# Designing a minibinder against a peptidase A2 domain

The target is a peptidase A2 domain-containing protein from Acidobacteriota.

Target sequence: MAHTFSFRIKHDYDTTKTGITIPVELTDGSNVVQIDAKLDTGASFCIFERAYGEMLGLNVEGGAQALVSTANSTFQAFGHWLTMTALGFQFDVMVYFAADENIRRSVLGRRGFIDQLRLCLIEHDGELYVSKYDDE

Starting binder sequence: MSKIYVAKFRAIVTDVDGKEKILIEKTVEDSDKKELEDEITYLGGPEISKFYKKNKDDEKYKNRNAYEVIIDSLEEKEIN

The two are predicted to dock like this:
Amino acid sequence: MAHTFSFRIKHDYDTTKTGITIPVELTDGSNVVQIDAKLDTGASFCIFERAYGEMLGLNVEGGAQALVSTANSTFQAFGHWLTMTALGFQFDVMVYFAADENIRRSVLGRRGFIDQLRLCLIEHDGELYVSKYDDE
Amino acid sequence: MSKIYVAKFRAIVTDVDGKEKILIEKTVEDSDKKELEDEITYLGGPEISKFYKKNKDDEKYKNRNAYEVIIDSLEEKEIN
């Protein structure tokens, strides 16, 4: 028996680049930053480089402290409740900024991004299909 | 042989007089300790951040407590 799924959004990505890049906008309501983040099913959260938190004018350490993981590392980060826009979807979400300025990865992880969506990835064709979790 | 981790946690805020308010208190469980810790973070952290953002002009809540998400107990149980 085959399973069939429908999706509202198709995102084409460049398979010659490292990772699956998704353009993201973060805002605290006053300031805005644009980020090219990577889809990362091995990350627990949405995690951004410290510099983006600073560009938003945030006191990074003023956020909720957490130990966060990506596919290949674990490090200290600070969570901030922000608005994130990606792939035409808008999320009010906790995102994390790495404490160490030398962490040079920005990723969209399971909690706060992937868990709000239905995803279909066809790497051979560079295609990512997306719908909100509760979209029919 | 299987095991499960069970944790009880609180997310709290503290006013300028040191009085605590519990924003969320739950018992959660998972067979993977890291997933359990991540769930606690994701349940607790947002409540604290939302509270301070909503109450940023309230003089009672100008201080920030370093212990905002507290794990009261963490137990390992064997299940078969």

Every structure and binding outcome here is computed, and none is measured.

## The binder's helix and loop

Binder D38 hydrogen-bonds to target S44 and touches F45, Y42 meets target F45, R111 and G112, and R64 hydrogen-bonds to the target's G62 backbone. Would one regret ordering D38Y, Y42H and R64N together?

Probably; predicted binding gets worse, so the starting design remains the template, the best design so far. The variant cannot be placed reliably on the target, and no single substitution can be blamed.

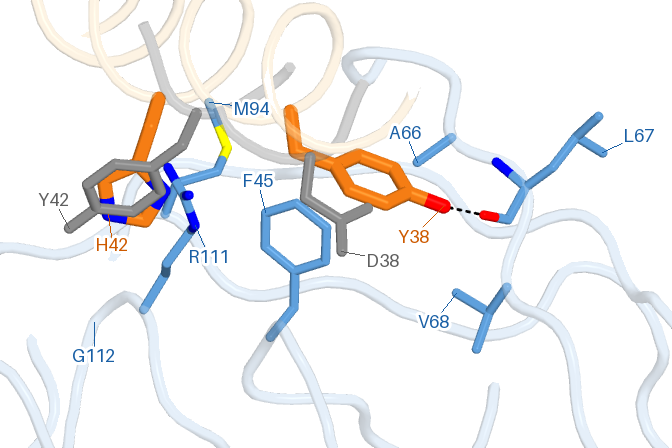
Y42H and D38Y near target F45, M94 and R111, with old side chains gray, new ones orange and target residues blue. The close-ups each come from a single predicted structure, whose polar contacts are dashed; the text goes by what most predictions agree on, which may be fewer bonds.

Binder K53 grazes target D28 and W81, while R64 bonds to the target's G62 backbone. How does K53R with R64V fare?

It is predicted to fare worse, with no dependable binding arrangement. Valine cannot make arginine's side-chain hydrogen bond, which may contribute.

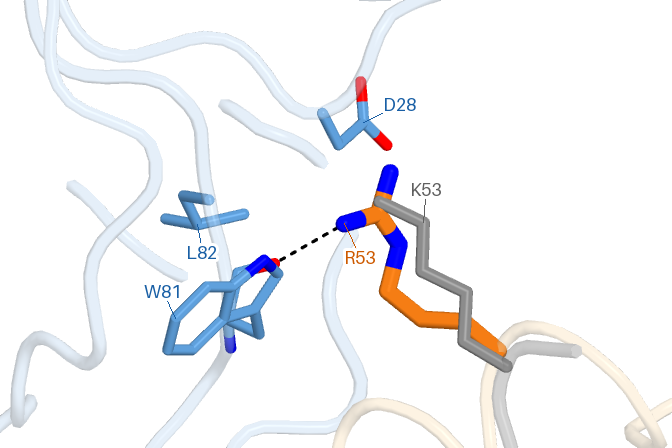
K53R beside target D28, W81 and L82.

## The first strand and the helix near target W81

Binder A11, in the first strand, has no lasting target contact. In which direction does A11G push binding?

Upward, by prediction, and A11G enters the template. Glycine makes no steady contact either, and binder Y42 stops touching target G112, so the contacts do not explain the gain.

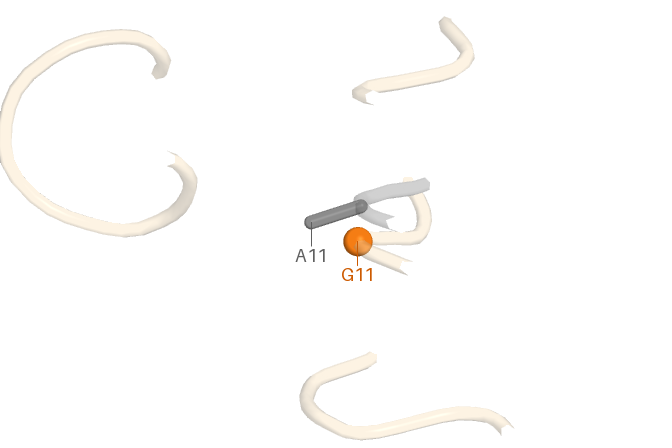
A11G, with no target residue close enough to draw.

On the helix, binder E39 forms a salt bridge with target R111, P46 rests against target W81 and M94, and S49 brushes the same pair. Is binding diminished by E39L, P46S and S49A?

No; predicted binding is greatly enhanced, and all three join the template. L39 lies against target R111, S46 against W81 and A49 against M94. Binder Y67 trades contact with target G63 for a hydrogen bond to the Q65 backbone, and binder E35 loses its bridge to target R111. Removing proline and adding helix-friendly leucine and alanine may steady the helix, though their contributions cannot be separated.

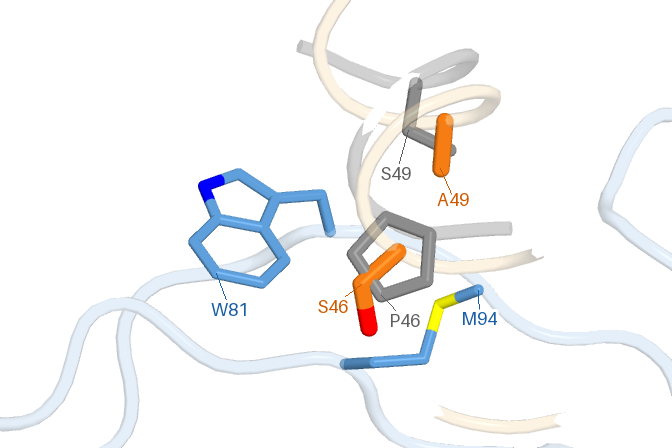
P46S and S49A beside target W81 and M94.

Binder A49 touches target M94. Is A49L a substitution to regret?

Probably; modelled binding gets worse. Leucine reaches target A64, G79 and H80 as well as M94, but binder K53 loses a hydrogen bond to the target's W81 backbone. The extra bulk may disturb how the helix sits, despite the added contacts.

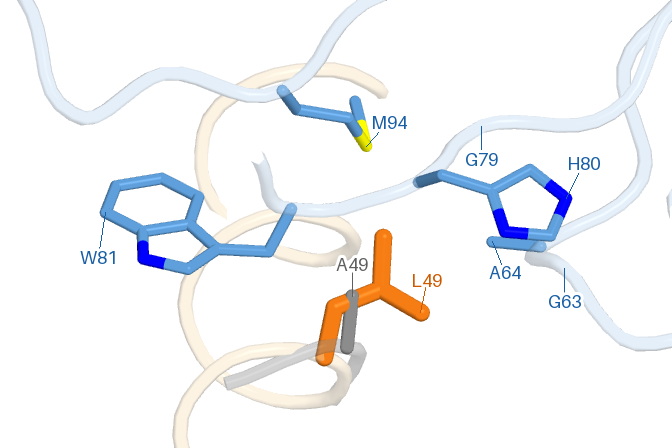
A49L among target A64, G79, H80, W81 and M94.

## The target's arginines and the binder's loop

Binder E35 forms a salt bridge with target R110, and G45 lightly contacts target A64 and M94. How does E35Q with G45L compare with the template?

It fares far worse in the prediction. Q35 touches and hydrogen-bonds to target R110 and makes a backbone hydrogen bond with R111, while L45 meets target A64. Losing the charge pair, crowding the space glycine leaves open, or both may be responsible.

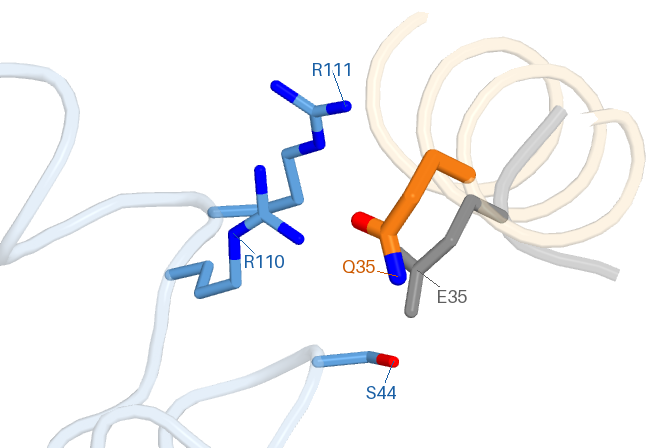
E35Q near target S44, R110 and R111.

Binder R64, in the loop, now only skims target G62. Which way does R64G move binding?

Nowhere much; predicted binding stays about level, and the template stands. G64 has no steady contact, and binder Y67 loses its bond to target Q65. Binder E35, I48 and A49 gain contacts with target R111, A64 and H80, respectively. The loop arginine appears dispensable in this template.

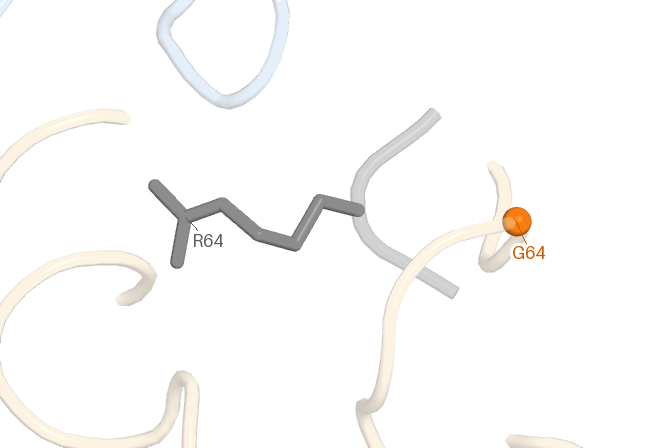
R64G, with the old binder laid onto the new pose and no target residue close enough to draw.

Binder L39 touches target R111, G45 grazes target A64 and M94, and K50 lies against target W81. Do L39F, G45N and K50L diminish binding?

Yes, predicted binding is greatly diminished, and no trustworthy placement emerges. A side chain at position 45 may again be in the way, but this trial does not isolate it.

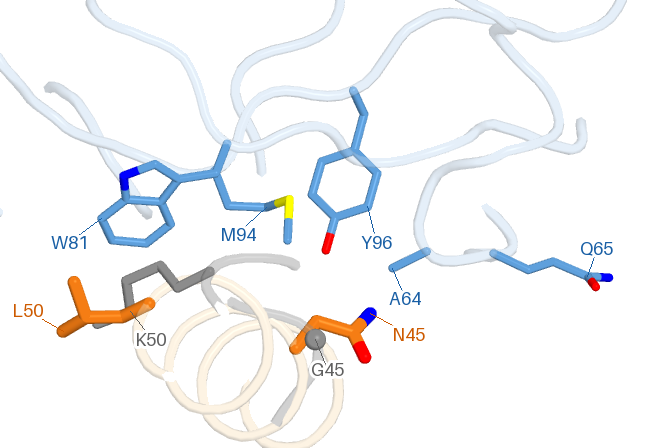
G45N and K50L near target A64, W81 and M94.

Binder E35 pairs with target R110, and L39 touches target R111. Binder Y42 nestles among target F45, M94, R111 and G112, hydrogen-bonding to the M94 backbone. Would E35D, L39W and Y42T be a regrettable order?

Probably; computed binding gets far worse, and the binder's position is uncertain. Aspartate shortens the acid's reach, tryptophan adds bulk and threonine removes a ring, any of which could spoil the fit.

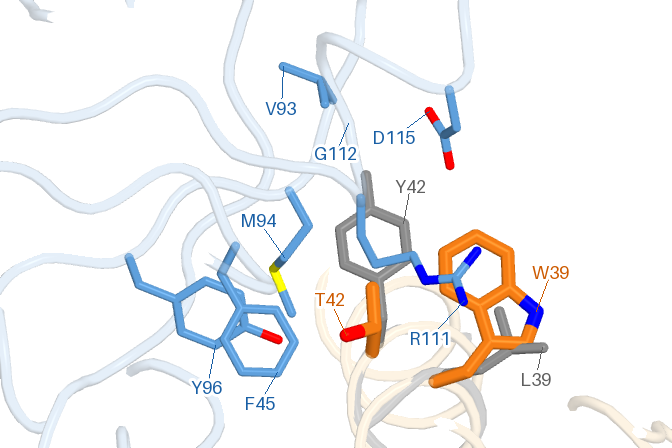
Y42T and L39W laid onto the earlier design's pose, near target F45, M94, R111 and G112.

## The helix facing target S44, W81 and M94

Binder D38 hydrogen-bonds to target S44 and touches F45, S46 meets target W81, and R64 skims target G62. How does the variant with D38Y, S46K and R64V fare?

About equally, by prediction, so the template stays. Y38 keeps both neighbors without the hydrogen bond, K46 reaches target W81 and M94, and V64 has no lasting contact. Binder I48 and A49 gain contacts, while Y67 loses its bond to target Q65. Gains and losses may cancel.

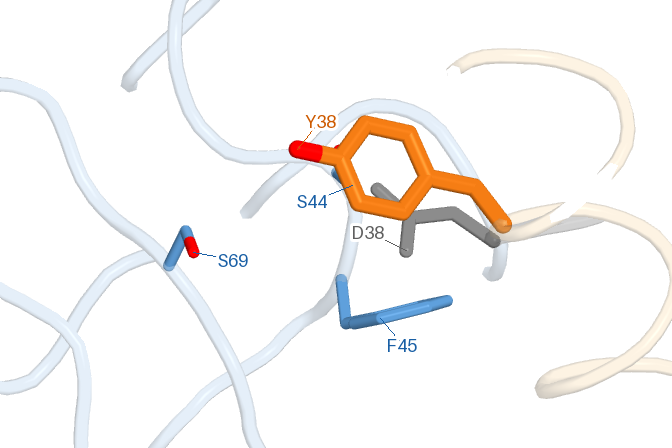
D38Y beside target S44, F45 and S69.

Binder S46 rests against target W81. In which direction does S46L alone push binding?

Downward, in the prediction. Leucine adds contact with target M94, but binder K53 loses its bond to the target's W81 backbone. Size alone is a doubtful explanation, since lysine is tolerated in the preceding combination; a branched, nonpolar side chain may suit this spot less than a polar one.

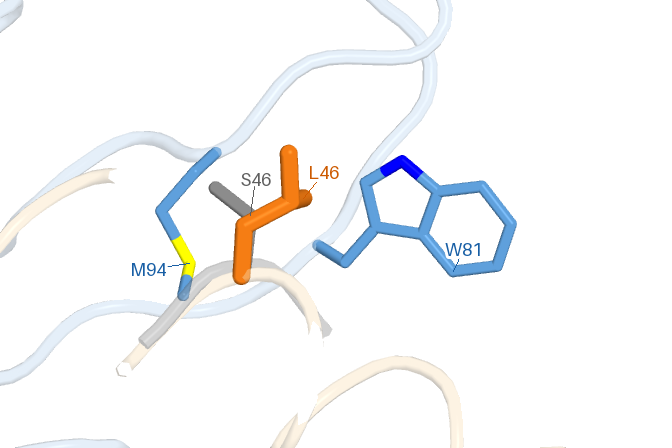
S46L beside target W81 and M94.

Binder E35 bridges to target R110, and A49 touches target M94. Is binding diminished with E35K and A49E?

Yes, it is predicted to fall sharply, with no reliable placement. Lysine may repel target R110, and glutamate may bury a charge against nonpolar M94; either could account for the loss.

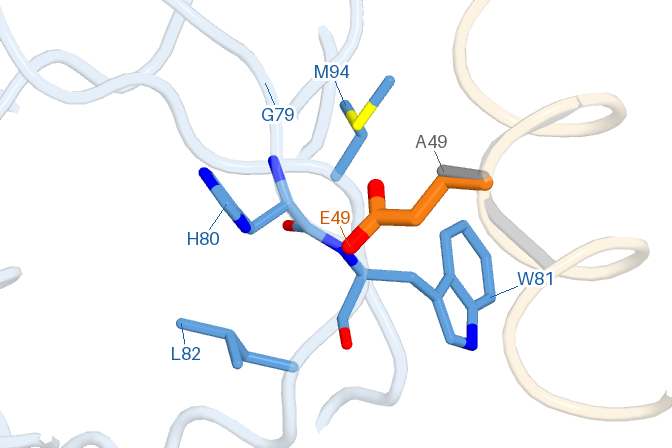
A49E laid onto the earlier design's pose, near target H80, W81 and M94.

## The strands and the helix around binder Y42

Binder I22 and L74, in the second and third strands, make no steady target contact. Would one regret I22E with L74I?

No, predicted binding improves, and both enter the template. Neither new residue holds a target contact. Binder Y67 regains target G63, while binder K53 and Y67 lose their hydrogen bonds to the target backbone. These shifts do not explain the improvement, which might arise within the binder's fold.

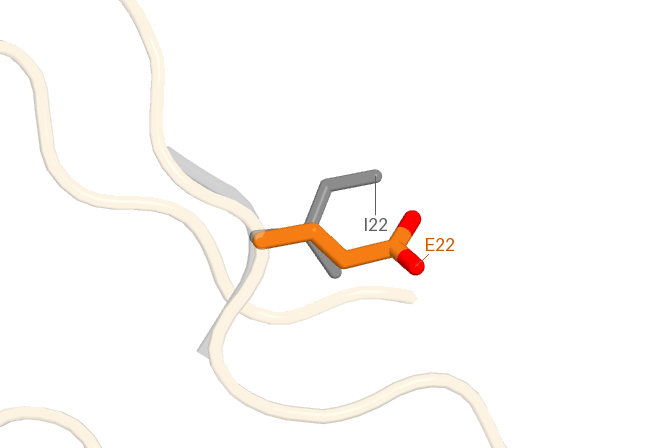
I22E, with no target residue near enough to show.

Binder L39 touches target R111, Y42 sits among target F45, M94, R111 and G112, and K50 meets target W81. How do L39S, Y42L and K50H fare together?

Far worse, as modelled, and the complex has no dependable arrangement. Smaller side chains at 39 and 42 may leave too little surface against target R111 and its neighbors, though K50H could also contribute.

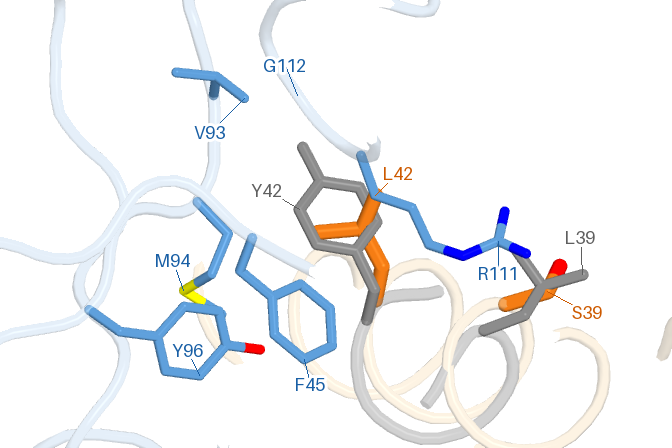
Y42L and L39S near target F45, M94, R111 and G112.

Binder T41 touches target F45 and A66, Y42 occupies the same site as before, and K53 brushes target D28 and W81. Where do T41M, Y42W and K53V send binding?

Predicted binding goes downward. M41 keeps threonine's partners, W42 adds target V93, and V53 only grazes target W81. Binder A49 gains contacts, but binder D38 and S46 lose their packing against target S44 and W81. The larger side chains may shift the helix.

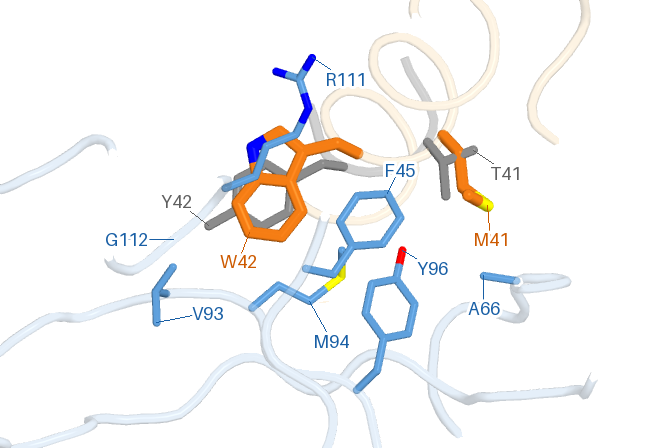
Y42W and T41M among target F45, A66, V93, M94 and R111.

Binder D38 contacts target S44 and F45, Y42 spans target F45, M94, R111 and G112, and A49 meets target M94. Do D38L, Y42L and A49L diminish binding?

Yes, expected binding is much diminished, and no placement is convincing. A49L is already unfavorable alone, and losing the tyrosine ring and aspartate's hydrogen bond may compound that.

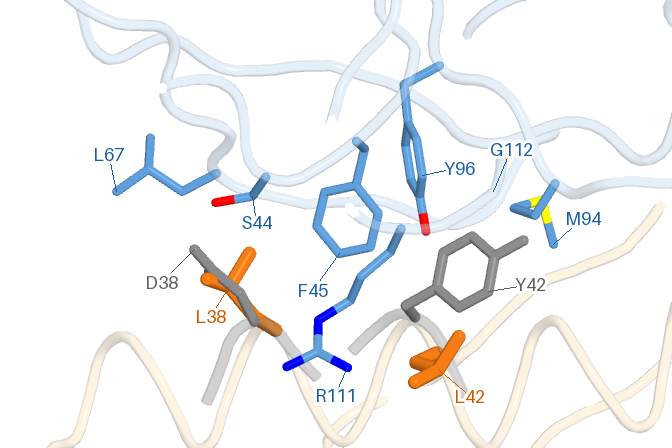
Y42L and D38L near target S44, F45, M94 and R111.

Binder Y42 lies against target F45, M94, R111 and G112. Is Y42T on its own something to regret?

Probably; predicted binding gets far worse, and the binder cannot be positioned reliably. This trial isolates position 42: threonine likely cannot span the surface the ring covers, and it is also less suited to a helix.

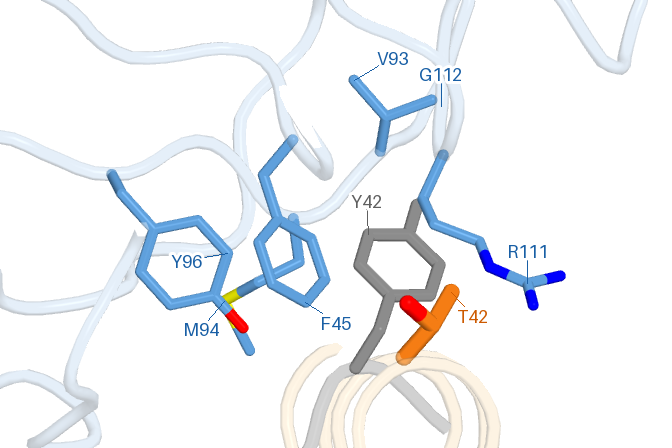
Y42T among target F45, M94, R111 and G112.

## The whole interface

The best design carries A11G, I22E, E39L, P46S, S49A and L74I. It is predicted to bind far better than the start, through a confidently modelled interface.

Final binder sequence: MSKIYVAKFRGIVTDVDGKEKELIEKTVEDSDKKELEDLITYLGGSEIAKFYKKNKDDEKYKNRNAYEVIIDSIEEKEIN

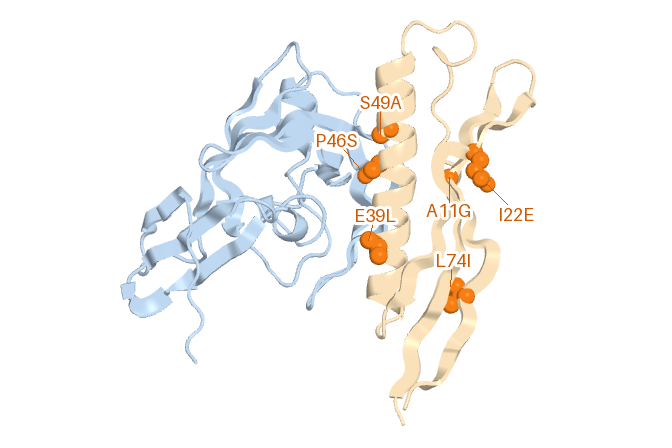
The final complex, with the target pale blue, the binder pale orange and side chains that differ from the start as orange spheres.

What does this target want from a binder?

The predictions favor a helix with tyrosine at 42, set against target F45, M94, R111 and G112. Every variant replacing it does worse, although only threonine is tested alone. They also favor glutamate at 35 for target R110, leucine at 39 for R111, glycine at 45, serine at 46 for W81 and alanine at 49 for M94, though the evidence at 35, 39 and 45 comes only from combined substitutions.

Binder D38 and T41 cover target F45, K50 meets target W81, and loop residue Y67 meets target G63 and A64. Positions 38 and 64 appear to allow some variation, and strand substitutions away from the target can help.

The predictions argue against leucine at 46 or 49 and, less directly, against proline at 46, a side chain at 45, positive charge at 35 and negative charge at 49. They favor an aromatic anchor followed by small side chains at 45, 46 and 49 over bulk that merely adds contacts.